Side-chain replacements in a minibinder against a MauM/NapG family ferredoxin-type protein

The target was a MauM/NapG family ferredoxin-type protein from Desulfuromonadia.

Target sequence: MGDENPKGSISRRQFLKGSAVTPLALMLAGGAIASVYLRPADARGFTLRPPGAVAEKRFLAACVRCGMCAQACPYQAIKLAGGEAGAGIGTPVITPRETPCYLCQDLPCVKACPSGALDKKLEDIEQVRMGTAVIIDRESCLSIRGLRCEVCYRQCPLIDKAITLQLRHNTRTDEHTIMEPVVHKEKCVGCGICENSCVLPKPVIVVRRTVEVQKDSYDF

Starting binder sequence: QEEPLKRIEEILKKGKDLSYEEIKEAVREVKREYPDDEYFIYKILLLMHQNGYSAKEIRQIYKEAQ

The predicted pose of the binder on its target:
């Protein structure tokens, strides 16, 4: 611990963890370590935090990188981020295209967290806010293209609350009704089941993290 | 021009499960017939889901048929 960095950048970053961080004597190693830890933690290696995650800055400070949430997840949806995550290395992530959150009623990942990085006050799965599902490519969506696709709608555990089908006239053919999936952001919990279920190789419905601009200052 | 797609659709509707390898070859055949048009491939992916294939199975078959 007590290493004093002459440049004042790496040793004073207060996080100090990771195998590459500990070999402090080499200037070349210090430069490589600094470039990894100076990356925005949320830019590259994560799509979602587990349910109950506090705001990202507080999450990075509170998470002890113990992996207890990953071990508690019965679906093995939670993985620990690798070096591509920068300061987020070793923190829990969910990648919906691999395995989404299945919204366990008992929230075993939250209960397993020892530090409060996953907030134990979360008890209701409808209050989960991992993110919001967004249709990012309407032109590729099979339902919008007139193929009767209802996959994301039918797989949503909050069907007819977080996602609905809206009937629209098909202006391309003037013959068919389009059944457009519509996400209701105030009801969406961001579990990622819809993203996982999209049959296209590149999903057209994806979960985006909520931007938490002011919550860190007035979170209460 | 849609004949390969209609053949696959008909087989799947009759409840005959094509083997994993047969579906993969069907995807490759459609890609050879329509190399610049992803519409027919994506319709096959949707038909597979409608006939009980999981999204993971569908994506794996698509990946292996490249």
């Amino acid at each position: 611990m007590g290493d004093e960095n002459p440049k004042g950048s790496i040793s004073r970053r207060q996080f100090l963890k990771g195998s590459a961080v500990t070999p402090l004597a080499l200037m070349l190693a210090g430069g490589a370590i600094a470039s990894v830890y100076l990356r925005p933690a949320d830019a590259r290696g994560f799509t979602l935090r587990p349910p109950g995650a506090v705001a990202e800055k507080r999450f990075l400070a509170a998470c002890v990188r113990c992996g207890m949430c990953a071990q508690a997840c019965p679906y093995q949806a939670i993985k620990l981020a690798g070096g591509e995550a920068g300061a987020g290395i070793g923190t829990p992530v969910i990648t919906p295209r691999e395995t989404p959150c299945y919204l366990c009623q008992d929230l075993p990942c939250v209960k397993a967290c020892p530090s409060g990085a996953l907030d134990k006050k979360l008890e209701d799965i409808e209050q989960v806010r991992m993110g919001t599902a967004v249709i990012i490519d309407r032109e590729s969506c099979l339902s919008i293209r007139g193929l009767r696709c209802e996959v994301c709608y039918r797989q949503c555990p909050l069907i007819d609350k977080a996602i609905t089908l809206q009937l629209r006239h098909n202006t391309r053919t003037d013959e068919h009704t389009i059944m457009e999936p519509v996400v209701h952001k105030e009801k969406c919990v961001g579990c990622g089941i819809c993203e996982n279920s999209c049959v296209l190789p590149k999903p057209v419905i994806v979960v985006r993290r909520t931007v938490e601009v002011q919550k860190d200052s007035y979170d209460f | 021009q849609e004949e390969p797609l209609k053949r696959i659709e008909e087989i799947l509707k009759k409840g005959k499960d094509l083997s994993y390898e047969e579906i993969k070859e069907a995807v490759r055949e459609v890609k050879r017939e329509y190399p610049d048009d992803e519409y027919f491939i994506y319709k096959i992916l949707l038909l597979m889901h409608q006939n009980g294939y999981s999204a993971k199975e569908i994506r794996q078959i698509y990946k292996e048929a490249q």

All structures and binding changes described here were computed predictions, and none was measured in the laboratory.

Once L45K+K56R was introduced into the starting binder, which served as the first template, the variant was predicted to grip the target far more loosely. L45, on the binder's third helix, had rested against the target's V199 and P201, while K56, on the fourth helix, had only grazed the target's E98 and T99. The variant could not be placed on the target with confidence, so its contacts were unknown. R56 preserved a positive charge, whereas K45 brought a new one to a nonpolar surface, making it the likelier culprit.

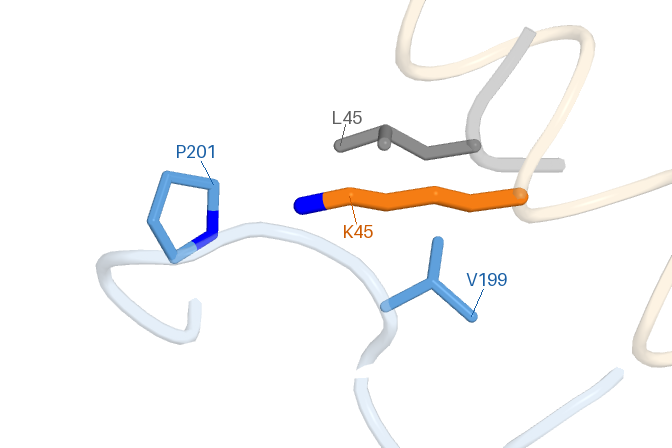
L45K is shown beside target V199 and P201, with the old side chain in gray, the new one in orange and target residues in blue. These views use one predicted model apiece and draw its polar contacts as dashes; the discussion ignores those that don't recur across predictions.

The next variant, L45E+Q50K, tended to worsen predicted binding severely and gave no reliable pose. Binder Q50 had lightly brushed target R148, so a lysine there may have met some repulsion. At binder position 45, the charge was now negative. A charged group of either sign is costly to strip of water, and the hydrocarbon side chains of target V199 and P201 could offer nothing in return.

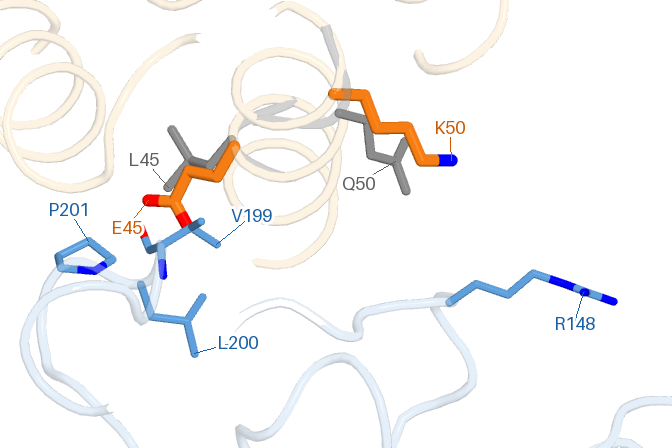
L45E+Q50K is shown near target R148, V199, L200 and P201, with the variant laid onto the template's pose.

For L45T+H49F+R59Q, the predicted effect on binding was strongly unfavorable, and the binding mode was uncertain. In the template, binder H49 lay against target V151 and V199. Binder R59, on the fourth helix, leaned on target R97 despite their like charges and hydrogen bonded to the backbone of R97 and N196. Glutamine is shorter than arginine and might not have reached those backbone groups. Threonine also offered less nonpolar surface than leucine, and phenylalanine was bulkier than histidine, so any of the three could have contributed.

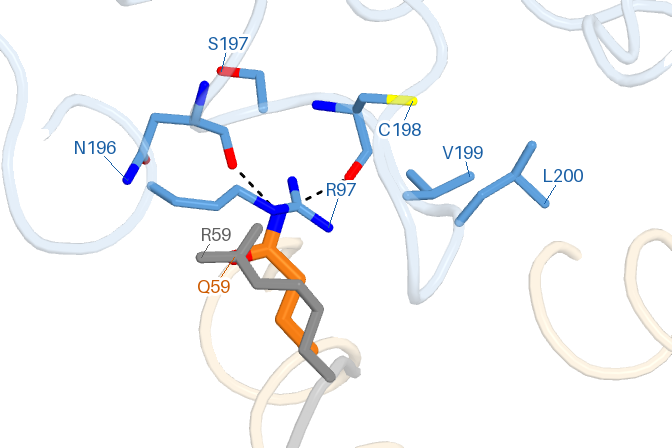
R59Q is shown with target R97 and the stretch from N196 to L200.

The K43I+L46M+Y62S variant was predicted to bind the target worse than the template, and it lacked a dependable pose. Binder K43 had contacted target L147, binder L46 had nestled among L142, L147 and C149, and binder Y62 had covered P201. Aromatic rings pack well on proline, and a small serine could not supply that surface. The branched isoleucine and flexible methionine may also have fitted less well around L147.

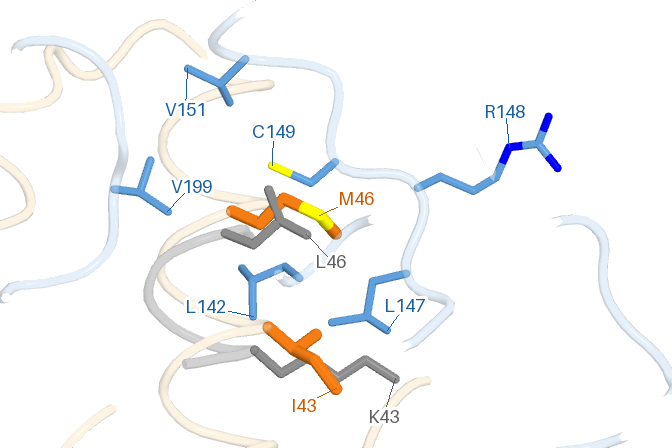
L46M and K43I are shown with target L142, L147, R148, C149, V151 and V199.

In the calculations, Y39F+K43A+R59P was predicted to weaken binding greatly, leaving no trustworthy arrangement of the two proteins. Binder Y39 and K43 had both touched target L147. Phenylalanine retained the ring of Y39, but alanine removed most of the lysine's hydrocarbon stem. Proline at position 59 could not make the arginine's hydrogen bonds and, lacking a backbone NH, may also have disturbed the fourth helix.

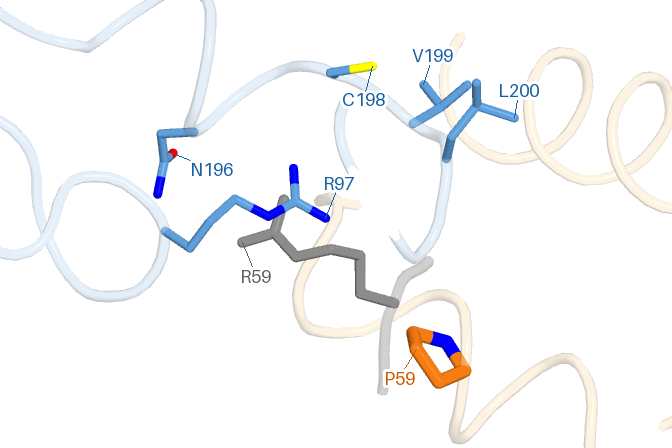
R59P is shown with target R97, N196, C198, V199 and L200.

In the presence of L45V+A55V, predicted binding appeared diminished, although less drastically than in the earlier variants that replaced L45. Again no pose was convincing. Valine kept binder position 45 nonpolar but shortened its reach toward target V199 and P201. Binder A55 had sat against target S197, where a larger side chain may have been crowded. Valine also favors helices less than either residue it replaced.

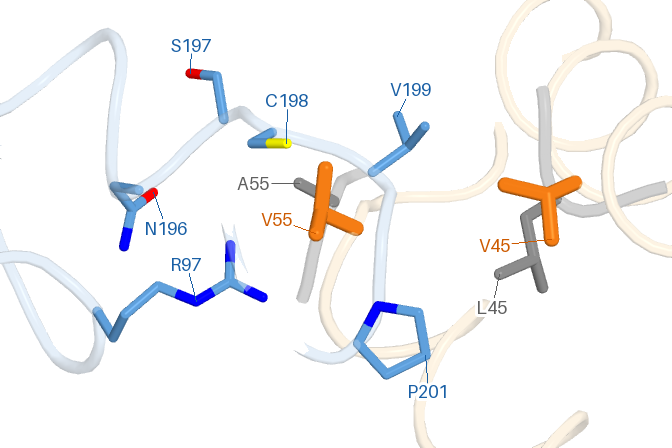
A55V and L45V are shown with target R97, N196 to V199, and P201.

Once L45E+Y62F was made, the binder was expected to hold the target much more loosely, and its position could not be resolved. Both binder residues had contacted target P201. Y62F removed only a hydroxyl and kept the ring. Since L45E had now accompanied a large loss with two different partners, the charge facing target V199 and P201 was the more plausible cause.

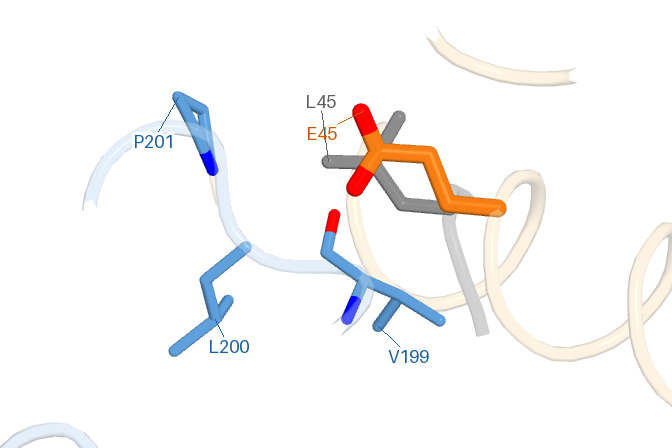
L45E is shown beside target V199, L200 and P201.

Another pair, K43L+L45Q, tended to worsen modelled binding sharply, with no credible pose. Leucine at binder position 43 seemed chemically reasonable beside target L147, whereas glutamine at 45 put a polar amide where leucine had met V199 and P201. The pattern suggested that position 45 needed both the length and the nonpolar character of leucine, although it was never changed alone. The starting design remained the template.

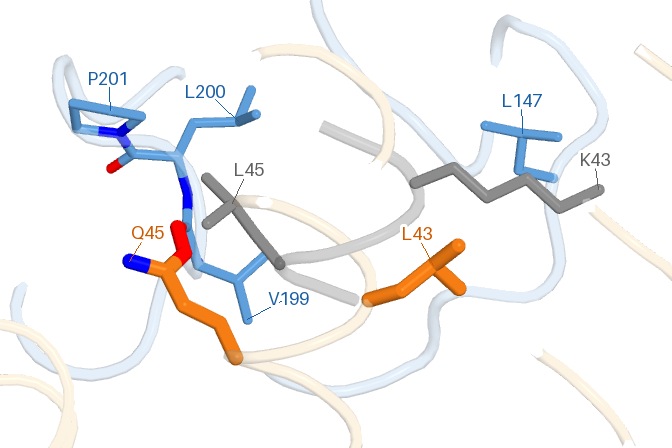
L45Q and K43L are shown with target L147, V199, L200 and P201.

For P4A+I58V, the predicted effect was strongly favorable. Binder position 4, on the first helix, made no lasting target contact with either residue, and position 58, on the fourth, only skimmed target V199 before and after. The new contacts arose elsewhere: binder Y39 met target R145, and binder R59 added a hydrogen bond to the backbone of C198. The replaced residues' own contacts did not explain the gain. Alanine may have steadied the first helix, or the smaller valine may have let the interface settle differently. This variant became the template.

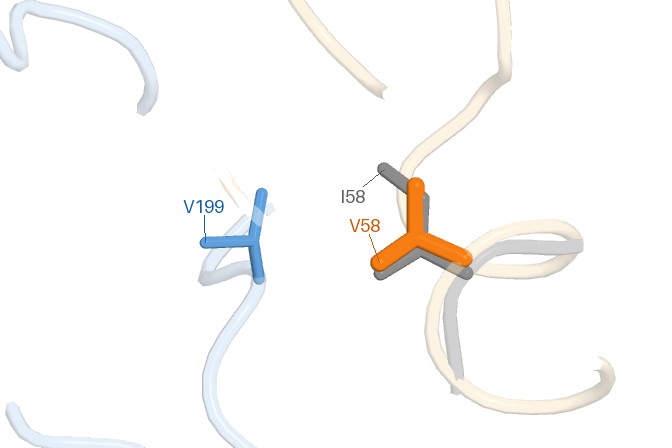
I58V is shown next to target V199.

The E38K+Y39M+A55S variant was predicted to bind better than this new template. Binder position 38, on the third helix, stayed clear of the target. M39 kept the tyrosine's contact with target R145 but gave up L147. S55 retained the alanine's contact with target S197, added one with V199, and hydrogen bonded to the S197 backbone, while binder R59 lost its bond to C198. Serine plausibly suited this spot by offering a hydroxyl with little added bulk, but its share of the gain was not isolated. All three replacements were carried into the template.

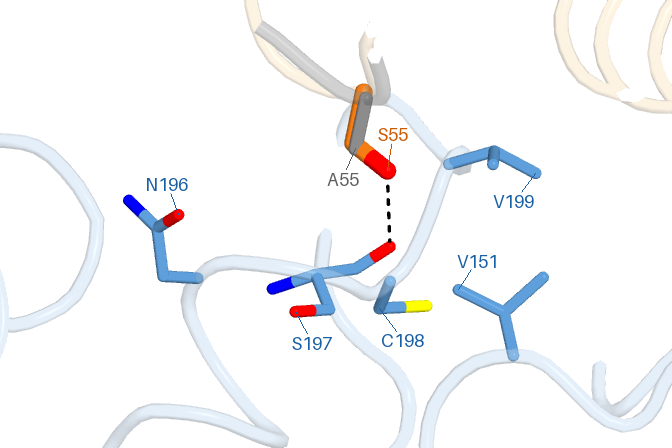
A55S is shown with target V151 and N196 to V199.

In the calculations, Q1M+I41V+K63A was predicted to weaken binding. These binder positions lay at the N terminus, in the third helix and in the fourth helix, and none touched the target consistently before or after replacement. The contacts therefore offered no explanation, though an effect on the binder's own packing was possible. The template was kept.

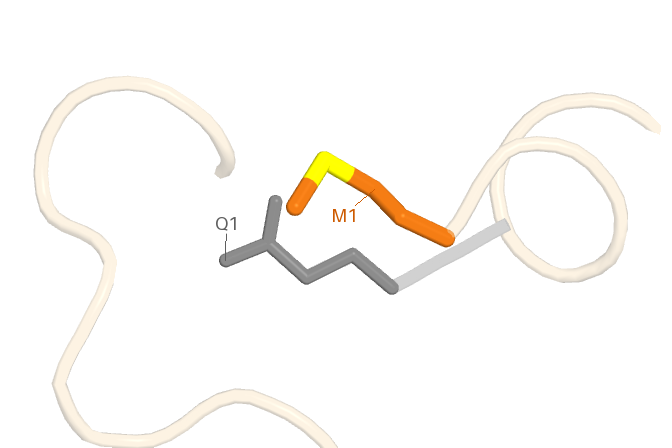
Q1M is shown, with no target residue close enough to be drawn.

In the presence of M39F+Y53F+S55A, predicted binding appeared essentially unaffected. Binder F39 reached target L142 and L147 as well as R145, while position 53, in a binder loop, remained out of contact. Returning position 55 to alanine removed its hydrogen bond to target S197 and its contact with V199, but binder R59 regained its bond to the C198 backbone. These gains and losses may have cancelled, and the serine's hydrogen bond was evidently dispensable in this setting. The template did not change.

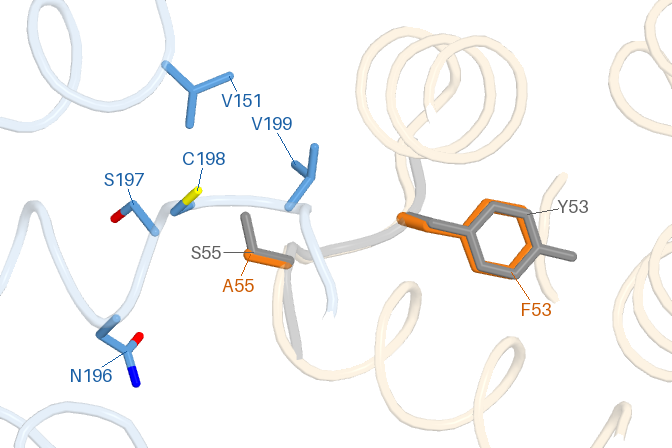
S55A and Y53F are shown with target V151 and N196 to V199.

Once M39F+R59L+Y62F was made, the binder was predicted to grip far more loosely than the template, with no well-defined pose. In the template, binder M39 touched target R145, Y62 lay on P201, and R59 contacted R97 and L200 while bonding to the R97 and N196 backbone. M39F had just been tolerated in another combination, and F62 kept an aromatic ring. Suspicion thus fell mainly on R59L, because a leucine side chain cannot donate hydrogen bonds.

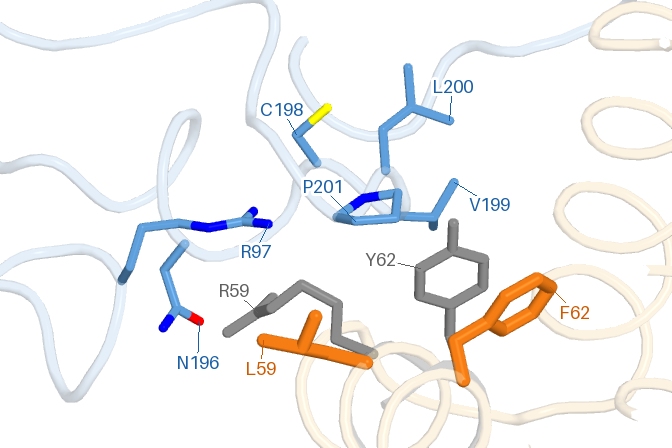
R59L and Y62F are shown near target R97, N196 and C198 to P201, with the variant laid onto the template's pose.

The combination Y42L+Q50H+R59I tended to worsen computed binding greatly and could not be positioned reliably. Binder Y42, on the third helix, had spread over target L200 and P201, and leucine offered a smaller surface. Binder Q50 formed a hydrogen bond to the backbone of target R148 in this template, which histidine might not have reproduced. Isoleucine at 59 again removed the arginine's hydrogen bond donors. Each replacement put an existing interaction at risk.

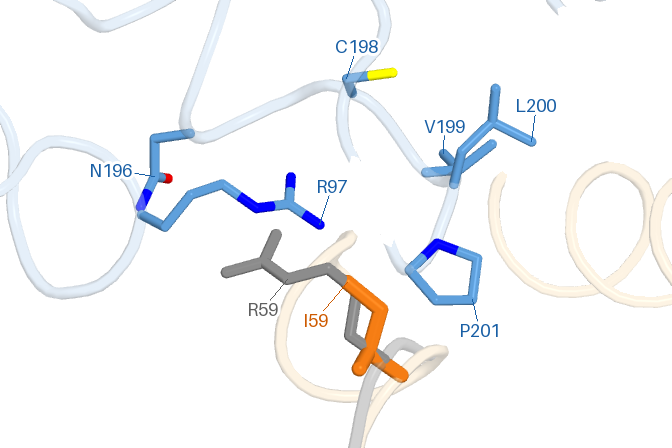
R59I is shown with target R97, N196 and C198 to P201.

For K43L+H49F+R59M, the prediction was strongly unfavorable, and the pose was again uncertain. The replacements altered binder K43 against target L147, H49 against V151 and V199, and R59 against R97 and its neighbors. Methionine approximated arginine's long stem but lacked its guanidinium tip. Every variant that removed R59 had suffered a large predicted loss, which suggested that its backbone hydrogen bonds outweighed any repulsion from target R97. Other replacements were always present, however, and K43L and H49F had also appeared only in weaker variants.

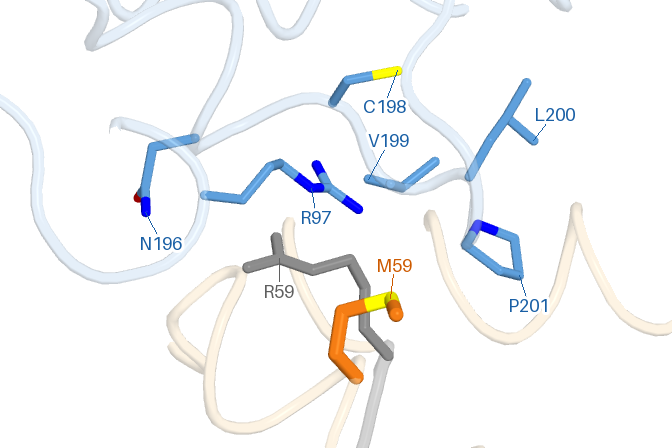
R59M is shown with target R97, N196 and C198 to P201.

The best design overall was the starting binder with P4A+E38K+Y39M+A55S+I58V. It had a confidently modelled interface and was predicted to bind far better than the start.

Final binder sequence: QEEALKRIEEILKKGKDLSYEEIKEAVREVKREYPDDKMFIYKILLLMHQNGYSSKEVRQIYKEAQ

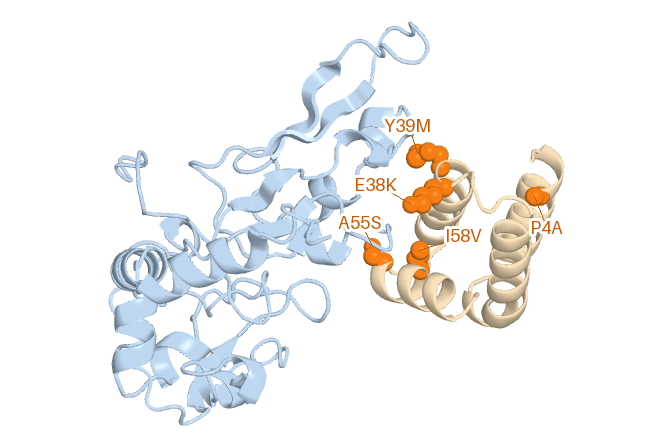
The final complex is shown with the target in pale blue, the binder in pale orange and the side chains that differ from the start as orange spheres.

The predictions favored a binder that covered the target's nonpolar patches and hydrogen bonded to its loop and nearby backbone, using the third and fourth helices. Around target V199, L200 and P201, they favored leucine at binder position 45 and tyrosines at 42 and 62. Binder L46 covered target L142 and C149, K43 met L147, and H49 lay on V151 and V199. Binder R59 supplied a long hydrogen bond donor for the R97 and N196 backbone, supported in the final model by Q50, S55 and K56 bonding to the backbone of target R148, S197 and E98, respectively.

There was room for methionine or an aromatic residue at binder position 39, and for a small serine or alanine at 55. A4 and V58 were favored as a pair, despite making little or no target contact. Because replacements always came in groups, individual preferences remained inferences. The predictions argued most consistently against a charged, polar or shorter side chain at 45 and against giving up arginine at 59, even with the target's R97 close by.